# Point mutations in a nanobody designed against a halobacterial output domain protein

The target is a halobacterial output domain-containing protein from Halobacteria, possibly represented here by a single domain.

Target sequence: MPESPHDRSNAGPQAYRTDGYSMISTRVVLVIADETGTEIDALPTLYETINPEALDQLVESATDRAVSVTFEYYNHRITVTGDGEIDVRPV

Starting nanobody: QVQLQESGGGLVQAGGSLRLSCAASGRSFSTYNMGWFRQAPGKEREFVATVFPKGGILVYADFVKGRFTLSRDNAKNMVYLQMNSLKPEDTAVYYCGATGGDGGTTLEVDYAYWGQGTQVTVSS

Computed backbone of the complex, before any changes:
Amino acid sequence: MPESPHDRSNAGPQAYRTDGYSMISTRVVLVIADETGTEIDALPTLYETINPEALDQLVESATDRAVSVTFEYYNHRITVTGDGEIDVRPV
Amino acid sequence: QVQLQESGGGLVQAGGSLRLSCAASGRSFSTYNMGWFRQAPGKEREFVATVFPKGGILVYADFVKGRFTLSRDNAKNMVYLQMNSLKPEDTAVYYCGATGGDGGTTLEVDYAYWGQGTQVTVSS
């Protein structure tokens, strides 16, 4: 496997990792891209499954771990808790 | 305008299972968020789960912890709550609710339509 010179010098993974201020909808896409090894531009838009703004608002309004949201995206079952934790499982 | 009727409640031993059904009559079922709430004696009605009209989107209260599964069948105007690993703390009247509004889906005040409730009793 050829070594990619961008893996170490590029801030891409750090820029896309969940750091506590990224919108949950963006973090879902980043987690799936990482799990599947798929380029973000090659993934279907999240909107095809769920309105990203509605997902963000639902998680923001939860304010704690009192609820969780579950949906399917890119052949994975995604569960998001109110505190912003994301669980991903293959379907 | 939608009318809701719950069924499937009953008496079950701890660790057992029940499947609750909610039959909806009226138009536009496929456009409503459909939810389940429960009310134990002396307590407020509390959120259990909601399923959105599209997208397979499910919202669960944290106490569910994977024990309950909510589903909907738009062709039959039905909502189902599969309840597994039941505990005495799950004893309550379970209510089916519906809302088509733009507001939240996890509070009693978010829902415009309610069924009459079905009793679930879990004995130890």

The site combines a stretch of helices and loops, from Y47 to A66, with a strand from V67 to F71. Numbering is sequential along each chain and follows no antibody scheme.

In the starting complex, binder L58, Y60 and D62 form backbone hydrogen bonds with target T70, S68 and A66, respectively. Framework residue F47 rests against target V67, and CDR2 residues F52, I57 and V59 add further hydrophobic contacts.

All structures, and all gains, losses and neutral effects on binding, are computed rather than measured. Each design adds one binder mutation to the reference, the best design so far, and only improvements are carried forward.

## 1. Design I57→L

Engineered into the reference, I57→L is predicted to loosen binding greatly. The CDR2 isoleucine lies against target I50, whereas the leucine variant has no reliably modelled placement. The two side chains are equal in size, which suggests that shape, perhaps branching at the β-carbon, matters here.

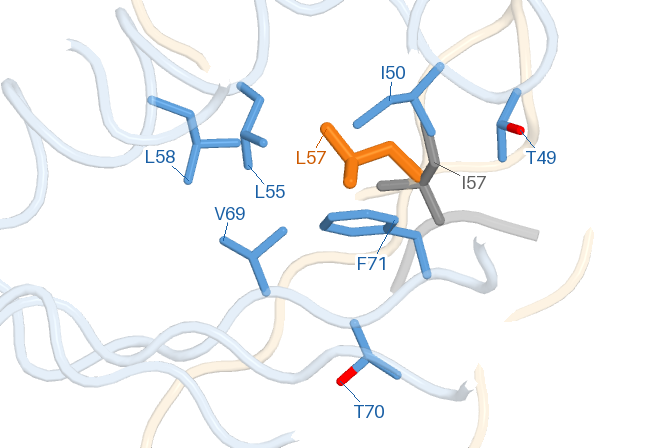
Binder I57→L, with the old side chain in gray, the new one in orange, and target residues including I50, V69 and F71 in blue. These views use one predicted model apiece and draw its polar contacts as dashes; a bond that most other predictions lack is treated as absent in the text.

## 2. Design L58→P

Following L58→P, predicted binding is sharply reduced. Binder L58, in CDR2, makes a backbone hydrogen bond with target T70, and with proline the arrangement of the complex becomes uncertain. Proline lacks an amide hydrogen and restricts the backbone, so it probably disrupts pairing with the target strand.

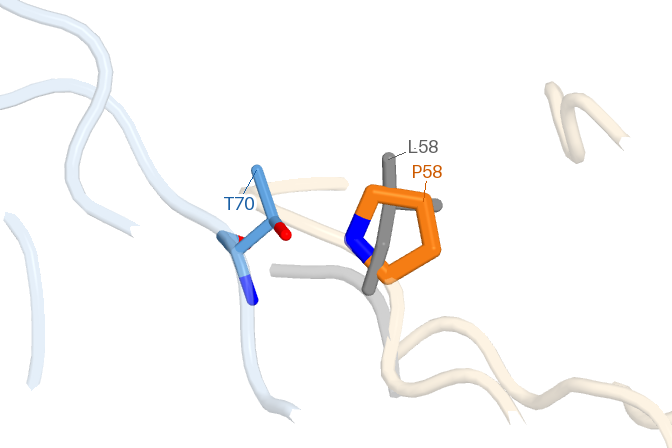
Binder L58→P beside target T70, with the variant overlaid on the reference pose.

## 3. Design V59→E

Consider V59→E, which is expected to make binding much worse. The CDR2 valine sits against target L58, V67 and V69, but the glutamate variant cannot be placed with confidence. Burying a carboxylate among these nonpolar side chains would likely cost its hydration with little in return.

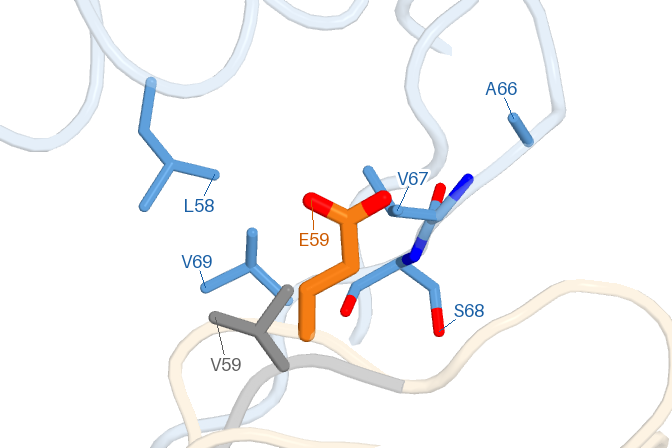
Binder V59→E, overlaid on the reference pose, near target L58, V67 and V69.

## 4. Design F52→I

F52→I weakens predicted binding. The aromatic ring of this CDR2 residue meets target L58, and no dependable complex emerges with isoleucine. The replacement is still hydrophobic, but may lack the reach and flat surface of phenylalanine.

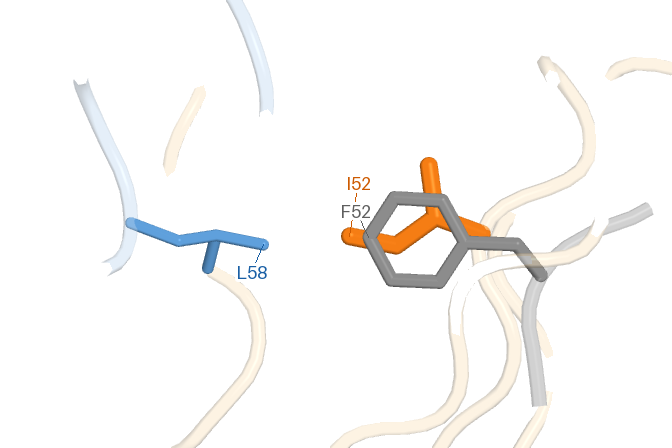
Binder F52→I next to target L58.

## 5. Design V59→Q

Introduced into the reference, V59→Q is computed to loosen binding substantially. Valine's contacts with target L58, V67 and V69 give way to an ill-defined binding mode. Glutamine is neutral, so charge alone seems not to explain the glutamate result; both side chains may be too long or too polar.

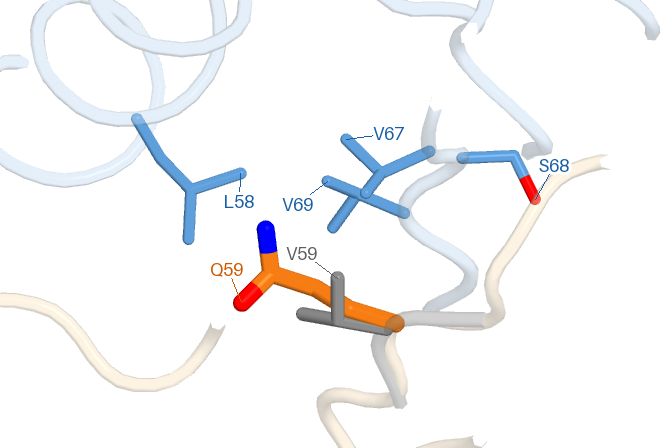
Binder V59→Q, superposed on the reference pose, with target L58, V67, S68 and V69.

## 6. Design F52→K

Following F52→K, modelled binding is greatly reduced. Phenylalanine leans on target L58, while the lysine variant has no trustworthy placement. Lysine fares worse than isoleucine, consistent with a position that prefers a broad nonpolar group and is especially unsuited to charge.

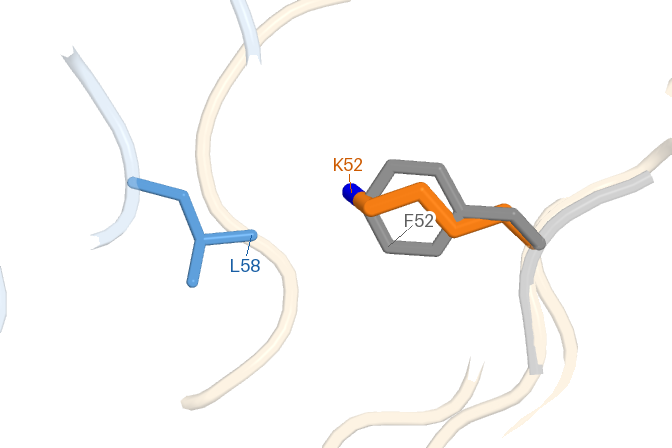
Binder F52→K beside target L58, with the variant superposed on the reference pose.

## 7. Design T106→V

Consider T106→V, which is predicted to improve binding and becomes the reference. The CDR3 threonine only grazes target V67. Valine settles against target S61 and A62, and its backbone hydrogen bonds to S61. Elsewhere, binder F52, I57 and L107 gain contacts with target I50, F71 and S61, respectively. Exchanging a hydroxyl for a methyl plausibly lets the loop sit closer to the helix.

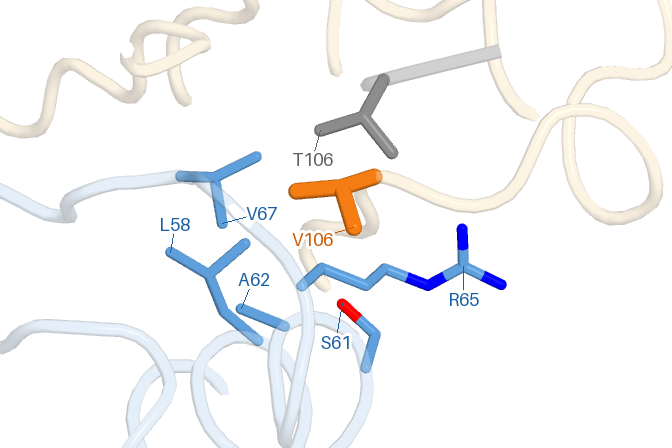
Binder T106→V among target L58, S61, A62, R65 and V67.

## 8. Design G103→V

G103→V improves computed binding and is carried forward with T106→V. Both glycine and valine merely brush target Q57, but their CDR3 neighbours change. Binder D102 now touches and hydrogen bonds to target N51, and binder G104 forms a backbone hydrogen bond with target L58, although binder L107 leaves target R65. Valine may act indirectly, by restricting a flexible loop.

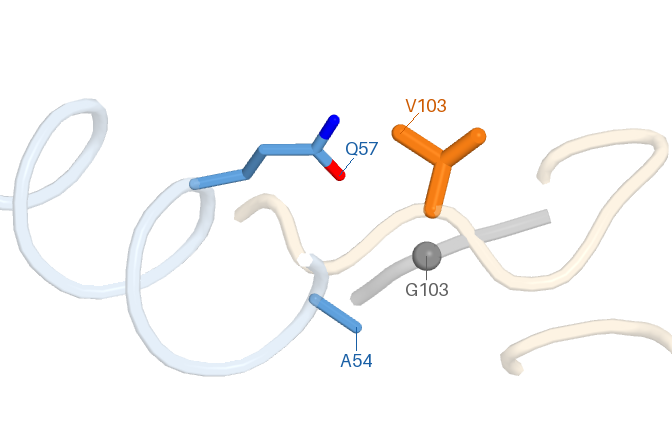
Binder G103→V near target A54 and Q57.

## 9. Design D102→N

Engineered into the reference, D102→N is expected to loosen binding. Aspartate contacts and hydrogen bonds to target N51, whereas asparagine finds no lasting partner on the target. Binder V106 also loses contact with target L58, while binder L107 regains target R65. The carboxylate may be the better acceptor for the N51 amide.

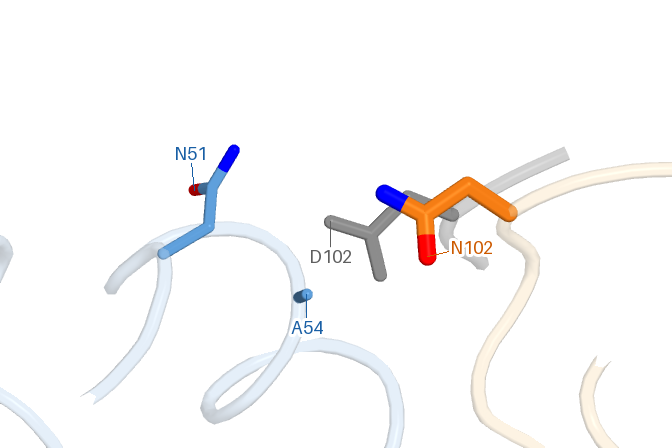
Binder D102→N with target N51 and A54.

## 10. Design V59→L

Following V59→L, predicted binding falls steeply. In the current reference, valine touches target L58 and V69; with leucine, the complex is no longer well defined. Since leucine is nonpolar, the simplest reading of the glutamate, glutamine and leucine results is a snug space suited to a short, β-branched side chain.

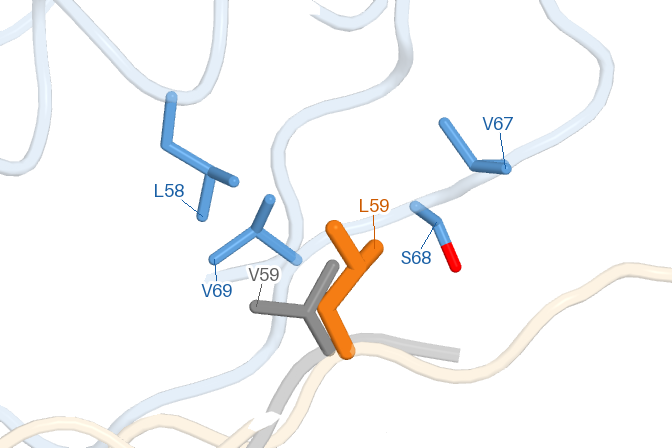
Binder V59→L near target L58, V67, S68 and V69.

## 11. Design K54→R

Consider K54→R, which is computed to worsen binding. The CDR2 lysine skims target Y47, E48 and T49, and arginine skims only Y47. Binder V106 loses target L58 and binder L107 gains target R65, as with D102→N. The charge is unchanged, and these faint local contacts do not clearly explain the result.

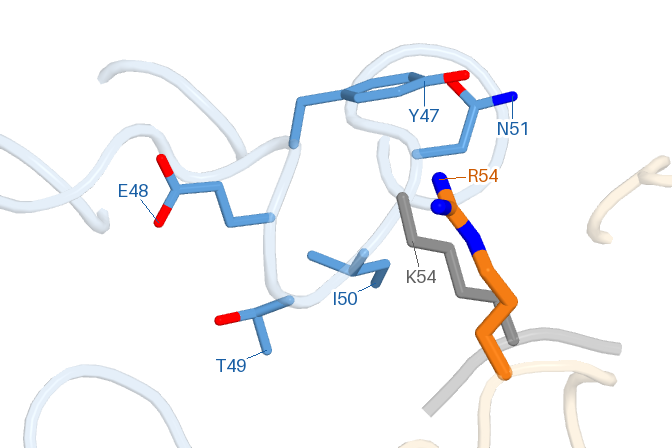
Binder K54→R alongside target residues Y47 to N51.

## 12. Design G104→L

G104→L greatly weakens predicted binding. In place of the CDR3 glycine's backbone hydrogen bond with target L58, leucine presses against target I50, A54 and L58. Binder F52 loses those same partners, although binder V59 gains target V67. The new side chain appears to compete with the aromatic ring for one surface.

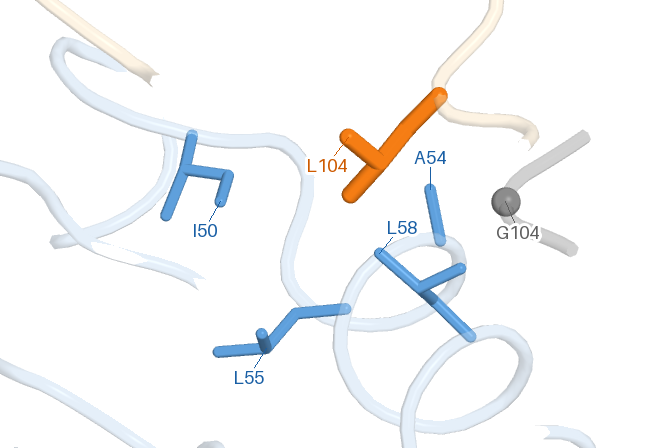
Binder G104→L among target I50, A54, L55 and L58.

## 13. Design G104→T

Placed in the reference, G104→T is predicted to loosen binding. Threonine lacks glycine's hydrogen bond and makes only glancing contact with target A54, Q57, L58 and S61. Binder F52 separates from target I50 and A54, and binder D102 loses its hydrogen bond to target N51. Even a modest side chain seems to crowd this region.

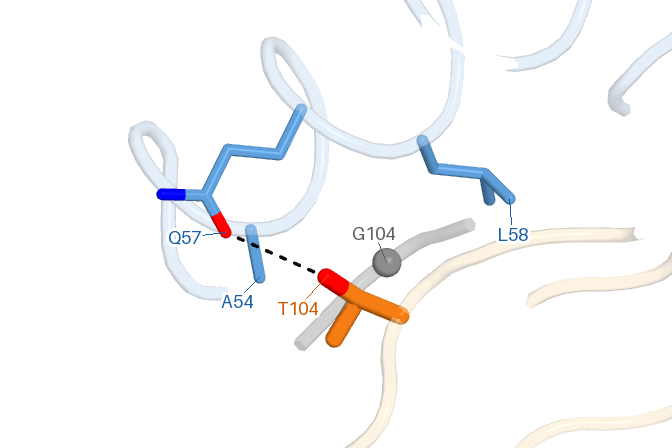
Binder G104→T near target A54, Q57 and L58.

## 14. Design G104→D

Following G104→D, computed binding is strongly reduced. Aspartate touches target A54 but does not keep the backbone bond to target L58. Binder F52 again loses target I50 and A54, and binder V59 trades target L58 for V67. Nonpolar, polar and charged replacements all fare worse, suggesting that the loop needs glycine's small size or backbone freedom.

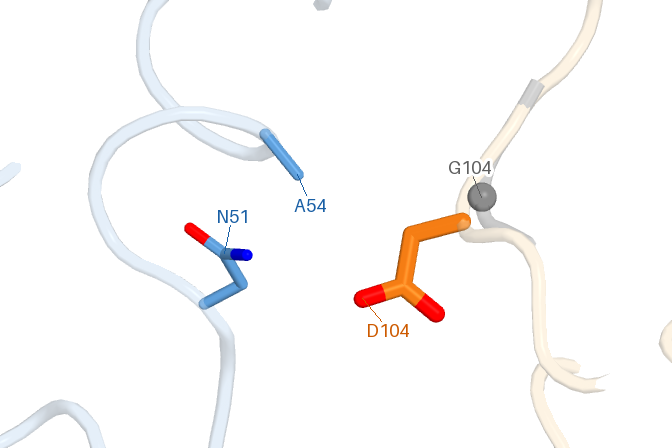
Binder G104→D with target N51 and A54, the reference binder being overlaid on the new pose.

## 15. Design L107→S

Consider L107→S, which is expected to leave binding about the same and is not retained. The CDR3 leucine rests on target S61, while serine only brushes S61 and R65. The backbone of binder V106 gains a hydrogen bond to target R65, which may offset the lost packing.

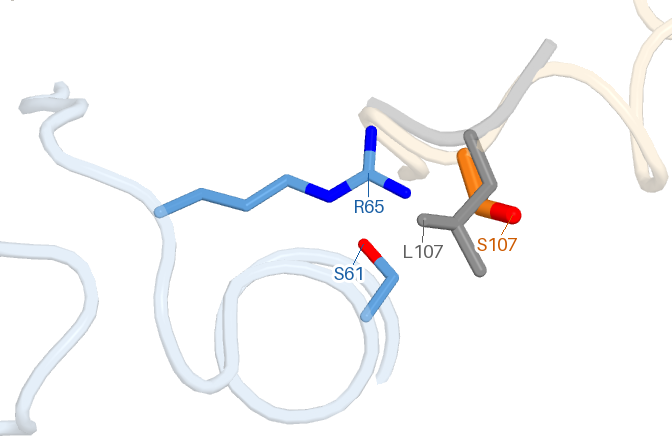
Binder L107→S beside target S61 and R65.

## 16. Design T105→I

T105→I weakens modelled binding. The CDR3 threonine lightly touches target L58 and S61, and isoleucine engages that leucine more fully. Binder V103 gains target A54 and Q57, and binder V59 gains target V67. However, binder F52 loses target I50 and A54, and binder I57 loses target F71. These CDR2 losses may outweigh the added contacts.

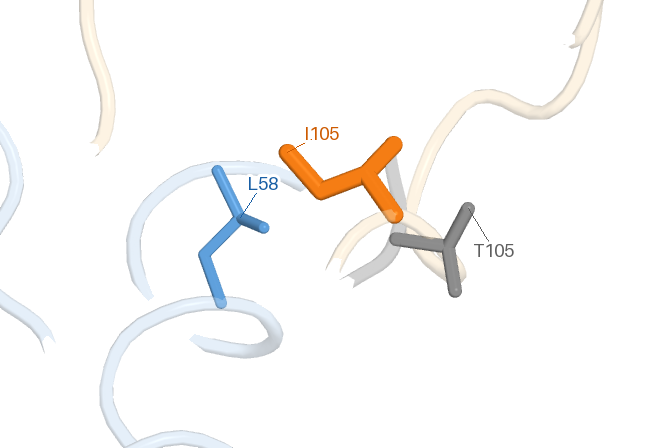
Binder T105→I next to target L58, with the reference binder superposed on the new pose.

## 17. Design I57→V

Engineered into the reference, I57→V is predicted to tighten binding greatly and is carried forward. Valine keeps isoleucine's contacts with target I50 and F71, while binder F52 loses target I50, so the contacts alone do not explain the gain. Together with I57→L, the result suggests a preference for β-branching, with the smaller side chain fitting more easily.

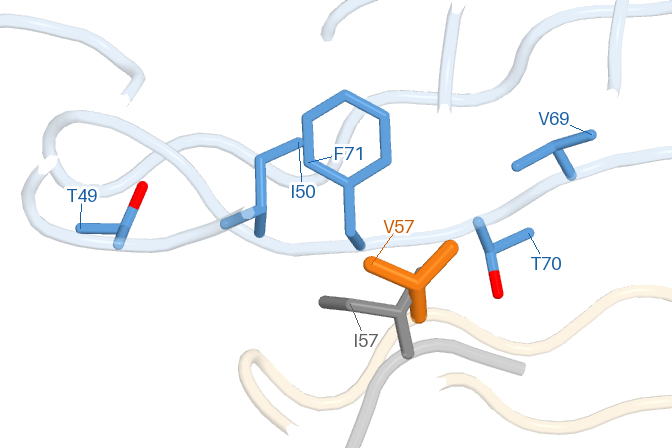
Binder I57→V among target T49, I50, V69, T70 and F71.

## 18. Design L58→M

Following L58→M, predicted binding is reduced. The backbone hydrogen bond with target T70 persists, and binder F52 regains contact with target I50 as binder K54 loses it. The cause is unclear, though the more flexible methionine may support strand pairing less well than leucine.

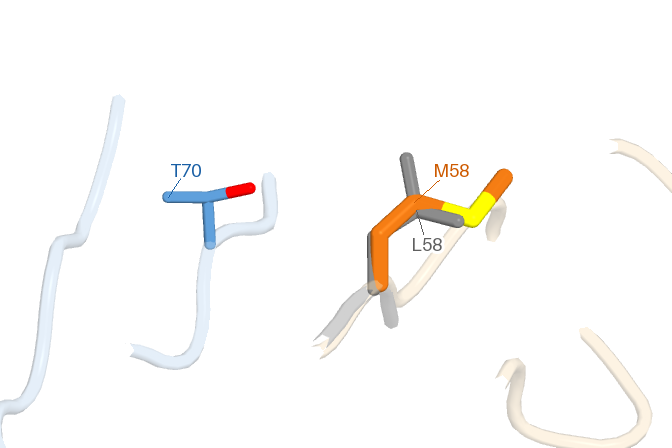
Binder L58→M beside target T70.

## 19. Design G55→S

Consider G55→S, which is computed to worsen binding severely. The CDR2 glycine grazes target T49, I50 and F71, and the serine variant cannot be positioned reliably. There may be no room for a side chain, or the loop may need backbone angles that glycine adopts more readily.

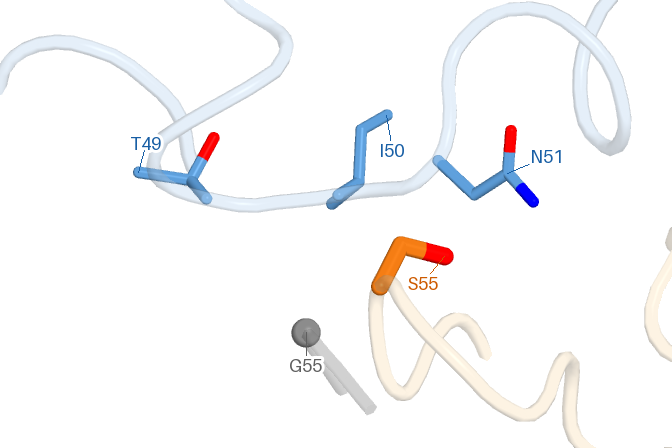
Binder G55→S, overlaid on the reference pose, near target T49, I50 and N51.

## The resulting design and the target's preferences

The best design combines I57→V, G103→V and T106→V. Its interface is modelled with confidence, and its predicted binding is far better than that of the starting nanobody.

Final sequence: QVQLQESGGGLVQAGGSLRLSCAASGRSFSTYNMGWFRQAPGKEREFVATVFPKGGVLVYADFVKGRFTLSRDNAKNMVYLQMNSLKPEDTAVYYCGATGGDVGTVLEVDYAYWGQGTQVTVSS

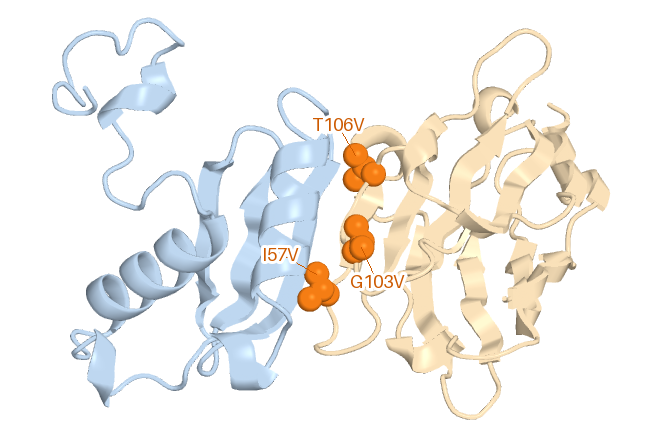
The whole final complex, with the target in pale blue, the binder in pale orange, and the side chains that differ from the start as orange spheres.

The predictions favor a binder that pairs its backbone with the target strand and adjoining loop, through binder L58, Y60 and D62. Beside this pairing, they favor small, β-branched hydrophobic residues: V57 against target I50 and F71, and V59 against target L58 and V69. Aromatic residues complete the core, with binder F52 covering target A54, L55 and L58, and binder F47 meeting target V67. Lysine is preferred to arginine at binder position 54, next to target I50.

In CDR3, the predictions favor aspartate at 102 to hydrogen bond with target N51, valine at 103, perhaps to shape the loop, and valine at 106 against target L58, S61 and A62. Position 107 accepts either leucine or serine.

The binder changes to avoid, on these predictions, are replacing G55 or G104, putting longer or polar side chains at 59, and removing the ring at 52. Leucine at 57, proline or methionine at 58, and isoleucine at 105 are also disfavored. Extra hydrophobic contact from CDR3 appears unhelpful when it displaces the packing that CDR2 already supplies.